Researcher: The target is the positive regulator of CheA protein activity, from Myxococcota: MSVAREVRRRGSDRDKNLVGFLIGDVHYAIDIQRVKEIIRPLPLVSLPHPPPAVVGVADHRGEVVPVLDVRRRFGLPASTESRRTKWLLVTLPGRTVGLIVDAVSEVFAAGEEDQRAVPAIGMGDQARGIVAVFGHRGTLVFVLDVDRIGAAAELVDVEAAFEMRGRA

The starting minibinder is: SLRDRPPEELTNDQLIEVGVELDPQALKEVEEAKQVGKENGEDAGQRLLLVVVSYYRNYLIAKAQQ

Co-folded model of the target and the binder:
């Protein structure tokens, strides 16, 4: 099998590697391997004195999940929940975290041939954790580092539930 | 005199009682967890309640050490 065929198979065989979503009118994506599940919003319980961007906790099938509002993480005005609002349940070291997004657009393949130059200027890009930019269907998609986006949720101590020994 | 005890020495029920007396709005989240229990199952509500109360306890402990 030639090298060209193997490269084409990976690039053209629909090896989808990104989950696309919207915050406002801007398209973002994260690595599909970091997305555990995409769900409709669950009932939230607020936290007293929460970390920035953390809205609270929810119970998903017996697991307590801290939930972060991506708009607040980006310093944007909070959105009003709509029918398109979704949570991306993402995997961080040792836990699942929910990310509130305005909509999920699609799961798609992007490789080096789709990559565009990342403007390296500005604290906004650093704060949002942009690690790559791709062209997709005539628009730019900004790929985010899940660990940078979810870091504030690590400040929420959900381990108290394990000490009560109600599940395993 | 539960108010005089350090937060780490209180049970969850005692911490809720003290918190409601000092600042009822500081633990409104306890009522949210109880509502989840009524609407979505007692086990879910209890798990969320334990996290809220533990988070509040740790917050008070950290604040007292400043």
């Amino acid at each position: 099998m030639s090298v060209a065929r193997e490269v084409r198979r990976r690039g053209s065989d629909r090896d989808k590697n990104l989950v696309g979503f919207l915050i406002g009118d801007v398209h973002y994506a994260i690595d599909i391997q970091r997305v555990k599940e995409i769900i409709r919003p669950l009932p939230l319980v607020s936290l007293p004195h929460p970390p920035p961007a953390v809205v609270g906790v929810a119970d998903h099938r017996g697991e307590v999940v801290p939930v972060l509002d991506v708009r607040r993480r980006f310093g944007l005005p909070a959105s009003t929940e709509s029918r398109r609002t979704k949570w991306l349940l993402v995997t961080l070291p040792g836990r699942t975290v929910g990310l509130i997004v305005d909509a999920v657009s699609e799961v798609f393949a992007a490789g080096e041939e789709d990559q565009r130059a990342v403007p390296a200027i500005g604290m906004g890009d650093q704060a949002r954790g942009i690690v790559a930019v791709f062209g997709h269907r005539g628009t730019l998609v900004f790929v985010l580092d899940v660990d940078r986006i979810g870091a504030a949720a690590e400040l929420v101590d959900v381990e108290a539930a394990f000490e009560m020994r109600g599940r395993a | 005199s539960l108010r005089d005890r350090p937060p780490e020495e209180l049970t969850n029920d005692q911490l809720i009682e003290v918190g409601v007396e000092l600042d009822p709005q500081a633990l409104k989240e306890v009522e949210e967890a109880k509502q989840v229990g009524k609407e979505n199952g007692e086990d879910a509500g209890q798990r969320l309640l334990l996290v809220v109360v533990s988070y509040y306890r740790n917050y008070l402990i950290a604040k007292a050490q400043q």

Modeller: All the structures and outcomes here are computed predictions about the interface, not measurements.

Researcher: What's the binding outcome of Y55R in the binder?

Modeller: A large predicted reduction. Y55, on helix 3, lies against target L47, P48, P50, P51 and V156 and hydrogen-bonds to the H49 backbone. The mutant has no reliable pose, probably because arginine cannot replace an aromatic ring against these prolines.

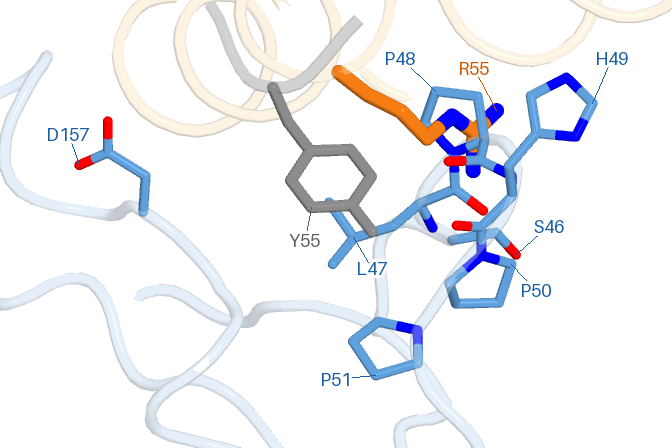
Y55R overlaid on the starting pose, with the old side chain gray, the new one orange and target residues, including P48 and P50, blue. Throughout, dashed lines are the polar contacts of just the one model drawn; some don't hold up in repeat predictions, and the text doesn't count them.

Researcher: Would you expect L48R to loosen the binder's hold?

Modeller: Yes, the predicted hold is far looser. L48, on helix 3, nestles among target V45, V57, A58, D59 and V64. Arginine would push a charge into this mostly nonpolar patch, which may be why the mutant cannot be placed with confidence.

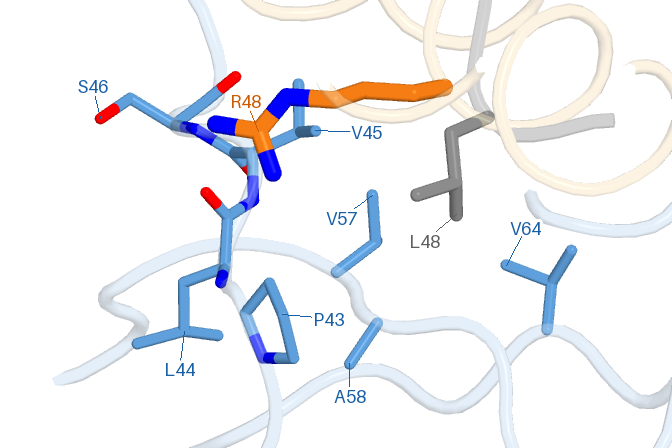
L48R overlaid on the starting pose, near target V45, V57 and V64.

Researcher: Rate A44Y with R47K as positive, negative or null for affinity.

Modeller: Strongly negative in the prediction, with the pose uncertain. On helix 3, A44 touches target D59, while R47 forms a salt bridge with D59 and meets G62. Tyrosine may crowd the site, or lysine may lack arginine's reach.

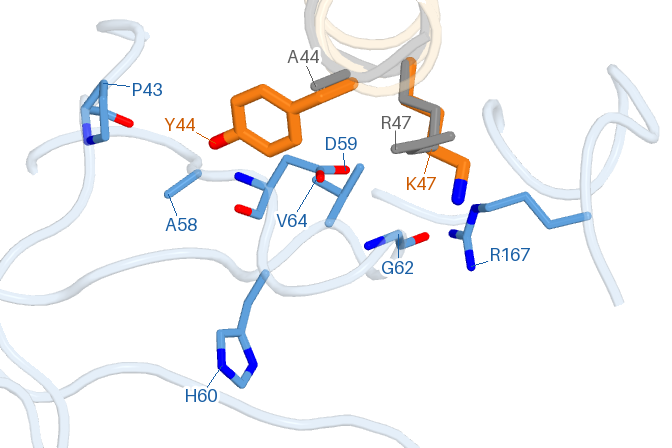
A44Y and R47K overlaid on the starting pose, near target D59 and G62.

Researcher: What do E29F and R47Q do to binding?

Modeller: They sharply reduce predicted binding and leave no dependable pose. E29, on helix 2, rests against target S46, L47 and P48, where phenylalanine may fit poorly. Glutamine lacks the charge for the D59 salt bridge, so either substitution could be responsible.

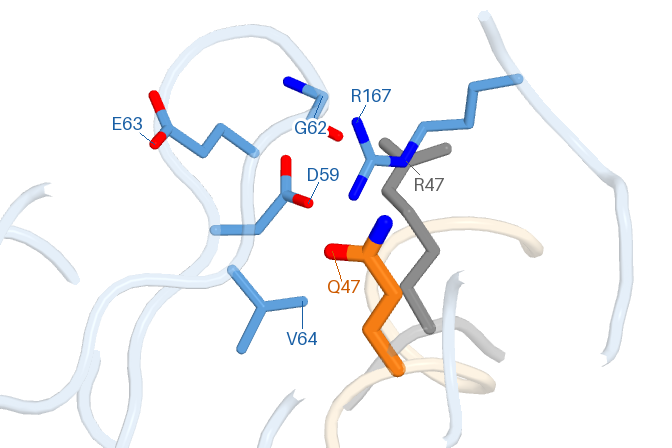
R47Q overlaid on the starting pose, near target D59 and G62.

Researcher: Would V51G with Y59L loosen the hold?

Modeller: Yes, greatly, as modelled, and the placement is unreliable. On helix 3, V51 contacts target V64, V158 and A161, and Y59 contacts H49. Glycine removes a nonpolar side chain and tends to destabilize helices, though this pair alone cannot assign blame.

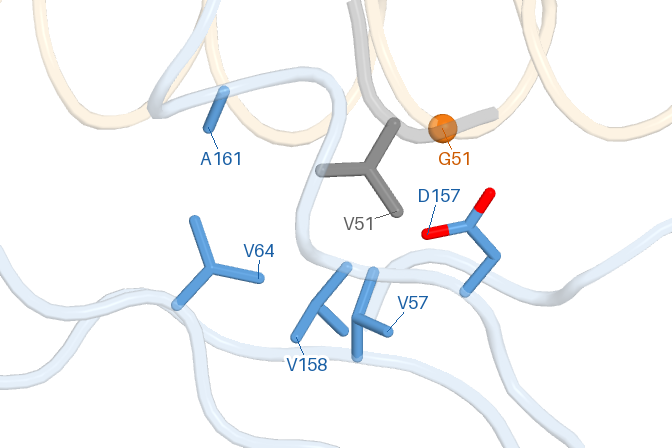
V51G overlaid on the starting pose, near target V64, V158 and A161.

Researcher: How do you rate L48Y with Y59F for affinity?

Modeller: Very negative, by prediction, with no convincing pose. Y59F keeps an aromatic ring, whereas L48Y puts a bulkier group into the patch around target V57 and V64. Crowding there is plausible, but the effects are not separated.

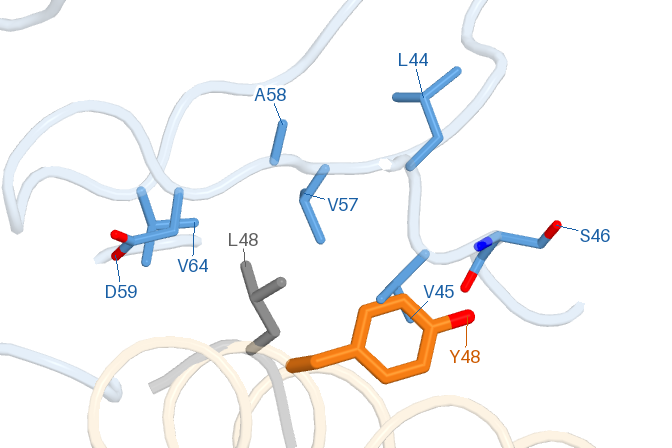
L48Y overlaid on the starting pose, near target V45, V57 and V64.

Researcher: What's the binding outcome of A26V?

Modeller: A large predicted improvement, making this the running best. A26, on helix 2, has no steady target contact, and valine only grazes target P48. Elsewhere, binder D23 gains contact with target H49, and binder D43 and Q46 with target M164. Valine may subtly shift how the binder sits, as its own contact hardly explains the gain.

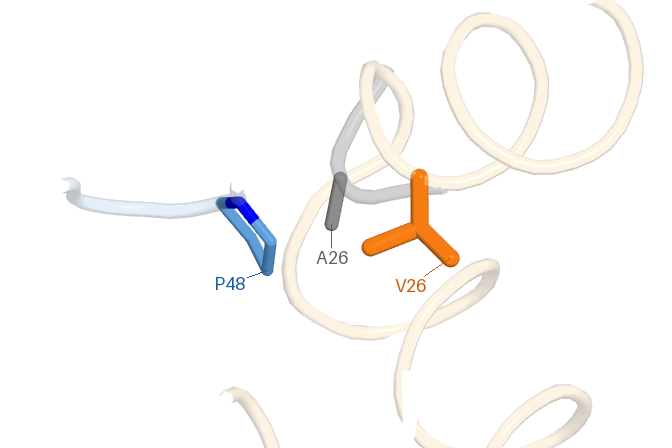
A26V beside target P48.

Researcher: With V26 carried forward, would E29D and R47A loosen the hold?

Modeller: Yes, the expected hold is much weaker and the pose unresolved. In the running best, R47 pairs with target D59, hydrogen-bonds to the G62 backbone and touches A161 and M164. Alanine can make neither polar interaction, though shortening binder E29 may also matter.

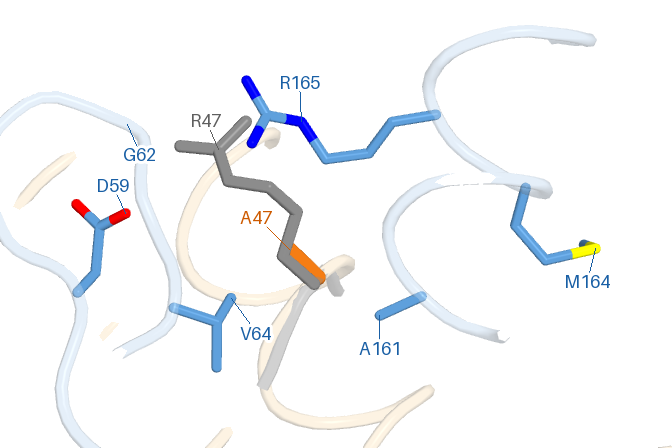
R47A near target D59, G62, A161 and M164.

Researcher: Is S54N positive, negative or null for affinity?

Modeller: Null, most likely, in the prediction, so S54 stays. This helix 3 serine hydrogen-bonds to target D157, while asparagine leans on A160 instead. Binder Y55 also loses packing against target H49 and L155. The changes may roughly cancel.

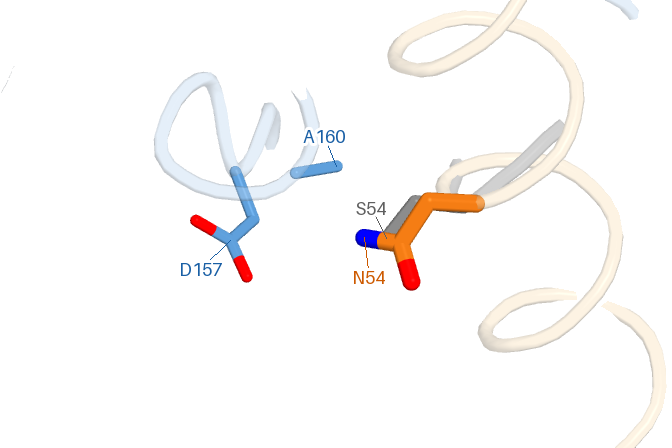
S54N beside target D157 and A160.

Researcher: What happens to binding with R47N and Y56W?

Modeller: A large predicted reduction. N47 hydrogen-bonds to target D59 and R165 and touches F162, but loses the salt bridge and the G62 bond. On helix 3, W56 keeps tyrosine's contact with target P48 and adds H49. Binder L50, V51 and S54 gain contacts, while D23, D43 and Q46 lose packing. The additions may not repay the loss of arginine, though neither substitution is isolated.

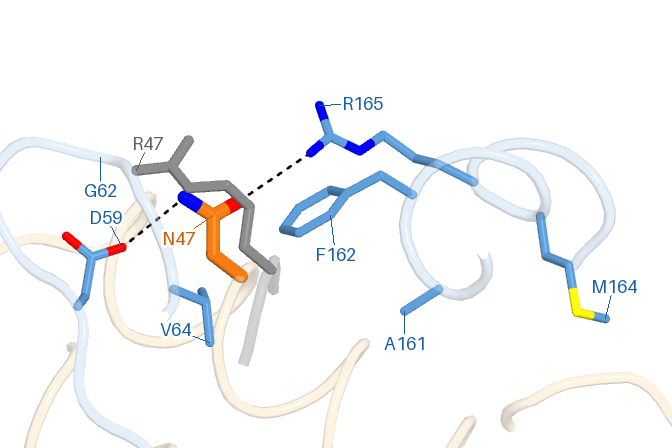
R47N near target D59, G62, F162 and R165.

Researcher: Would you expect A44L with R47Q to loosen the hold?

Modeller: Yes, the computed hold is far weaker, with no trustworthy pose. Both original residues meet target D59. Glutamine removes the complementary charge, and leucine may be too large for alanine's place.

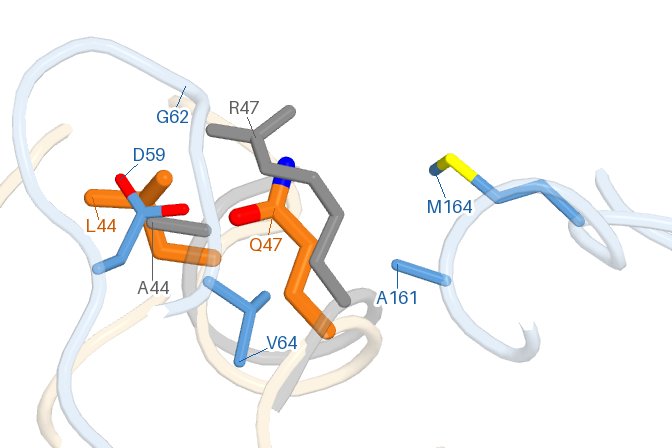
A44L and R47Q overlaid on the earlier pose, near target D59 and G62.

Researcher: Rate V51L with Y59V for affinity.

Modeller: Strongly negative, as predicted, and the binder's position is uncertain. Leucine may not fit valine's space among target V64, V158 and A161, despite being nonpolar. Y59V also removes the ring beside target H49, so the cause is ambiguous.

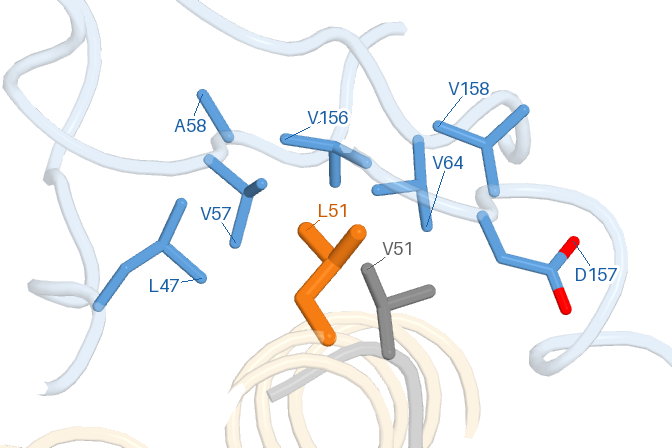
V51L overlaid on the earlier pose, near target V57, V64 and V158.

Researcher: What's the binding outcome of E42K?

Modeller: No meaningful predicted shift. Neither side chain at this helix 3 position steadily touches the target, which probably explains why reversing the charge matters so little.

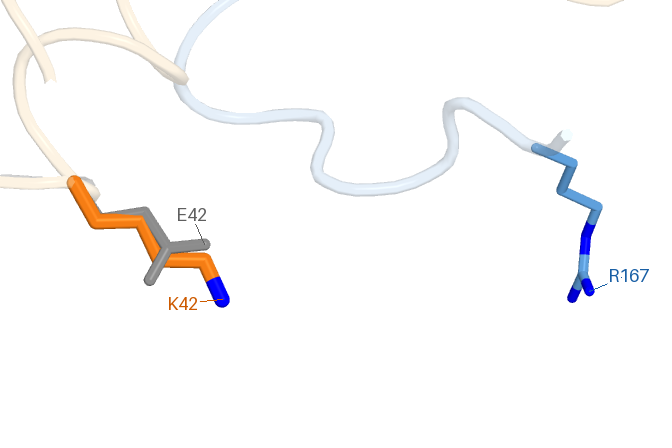
E42K with target R167.

Researcher: Would E42A loosen the hold?

Modeller: No, the modelled hold is about the same, and E42 stays. Alanine makes no lasting contact either, suggesting that the interface needs no charge here.

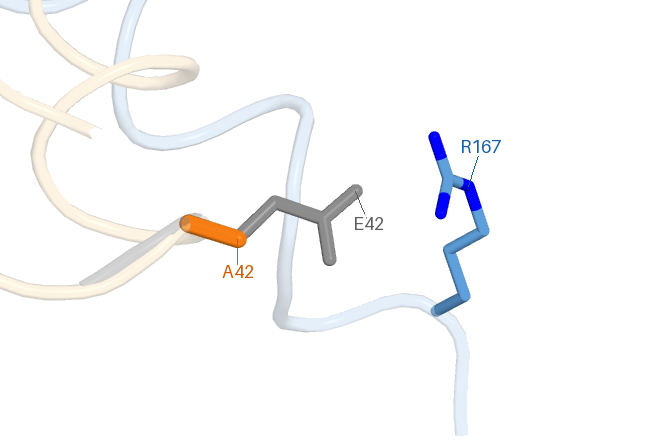
E42A with target R167.

Researcher: How does D23Q rate for affinity?

Modeller: Negative, according to the prediction. D23, in a binder loop, rests against target H49 and hydrogen-bonds to it. Glutamine only brushes that histidine, so the shorter, charged aspartate seems the better partner.

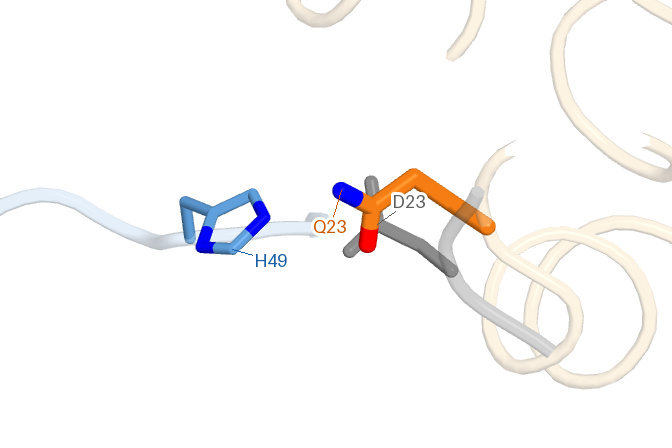
D23Q beside target H49.

Researcher: What do R47K and L48D do to binding?

Modeller: Predicted binding falls steeply, and no clear pose emerges. Aspartate would bury a charge in leucine's nonpolar patch, next to the target's acidic D59. Lysine stays positive but may not reproduce arginine's bonds to target D59 and G62.

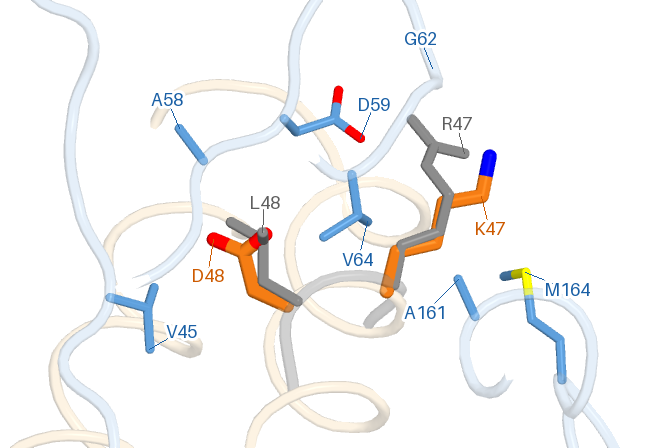
R47K and L48D overlaid on the earlier pose, near target V45, D59 and V64.

Researcher: Would you expect E29S with N40V to loosen the hold?

Modeller: No, it is predicted to tighten, and both helix 2 substitutions join the running best. S29 trades glutamate's packing along target S46, L47 and P48 for a hydrogen bond to the S46 backbone. V40, like the asparagine before it, only skims target P43. Binder Q25 gains contact with target P48 and H49, including a bond to the H49 backbone, while binder D43 and Q46 leave target M164 and R47 leaves A161. The small serine may let helix 2 settle closer, but N40V could contribute too.

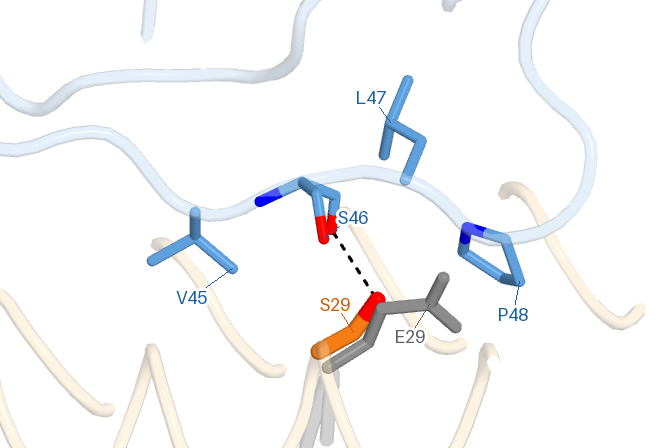
E29S beside target S46, L47 and P48.

Researcher: On that background, rate L48Q with V52R.

Modeller: Heavily negative for predicted affinity, without a credible pose. Glutamine brings a polar group to leucine's patch, and arginine replaces a helix 3 valine that touches target P48. Both probably spoil nonpolar packing.

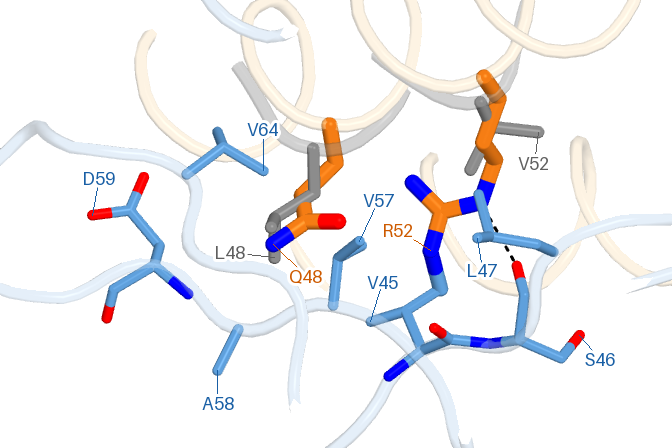
L48Q and V52R overlaid on the earlier pose, near target V45, L47 and V64.

Researcher: What's the binding outcome of Y59L alone?

Modeller: No meaningful predicted change, so Y59 stays. Leucine still touches target H49. Binder R47 and L50 gain target A161 and S54 bonds to D157, while binder L50 and V51 lose target F162 and V52 loses P48. This tolerance points to V51G as the harmful half of the earlier pair, although the background differs.

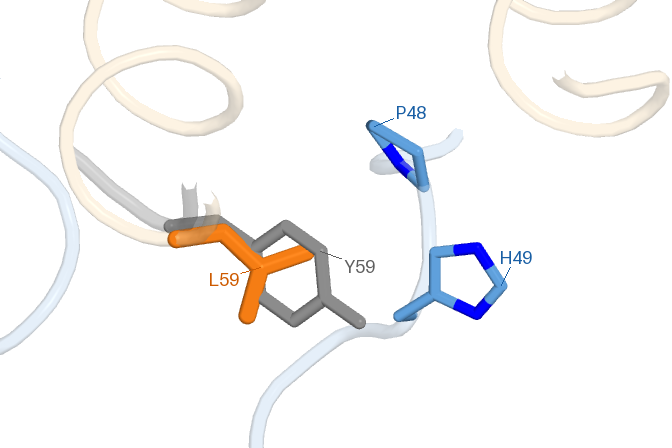
Y59L beside target P48 and H49.

Researcher: Which design is best overall?

Modeller: The one carrying A26V, E29S and N40V has a confidently modelled interface and is predicted to bind far better than the start: SLRDRPPEELTNDQLIEVGVELDPQVLKSVEEAKQVGKEVGEDAGQRLLLVVVSYYRNYLIAKAQQ

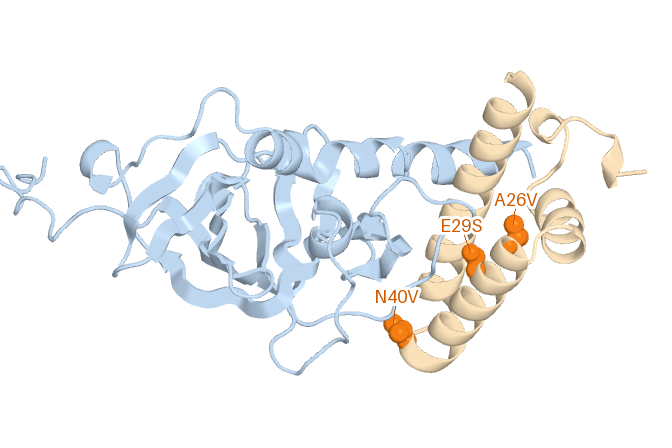
The final complex, with the target pale blue, the binder pale orange and the substituted side chains V26, S29 and V40 as orange spheres.

Researcher: What does this target want from a binder?

Modeller: The predictions favor a closely fitted, nonpolar face on helix 3: leucine at 48 against target V45, V57 and V64, tyrosine at 55 along the proline-rich loop, and probably valine at 51. They also favor arginine at 47 for target D59 and G62, with a small alanine at 44, though that evidence comes only from paired substitutions.

Along the target's S46 to H49 stretch, they favor binder valine at 26, aspartate at 23 and serine at 29, the last in combination with valine at 40. Binder E32 also hydrogen-bonds to target S46. Position 42 tolerates lysine or alanine, 54 asparagine, and 59 leucine. The predictions argue against arginine at 55, polar or bulky residues at 48 and, less directly, resizing V51 or giving up R47.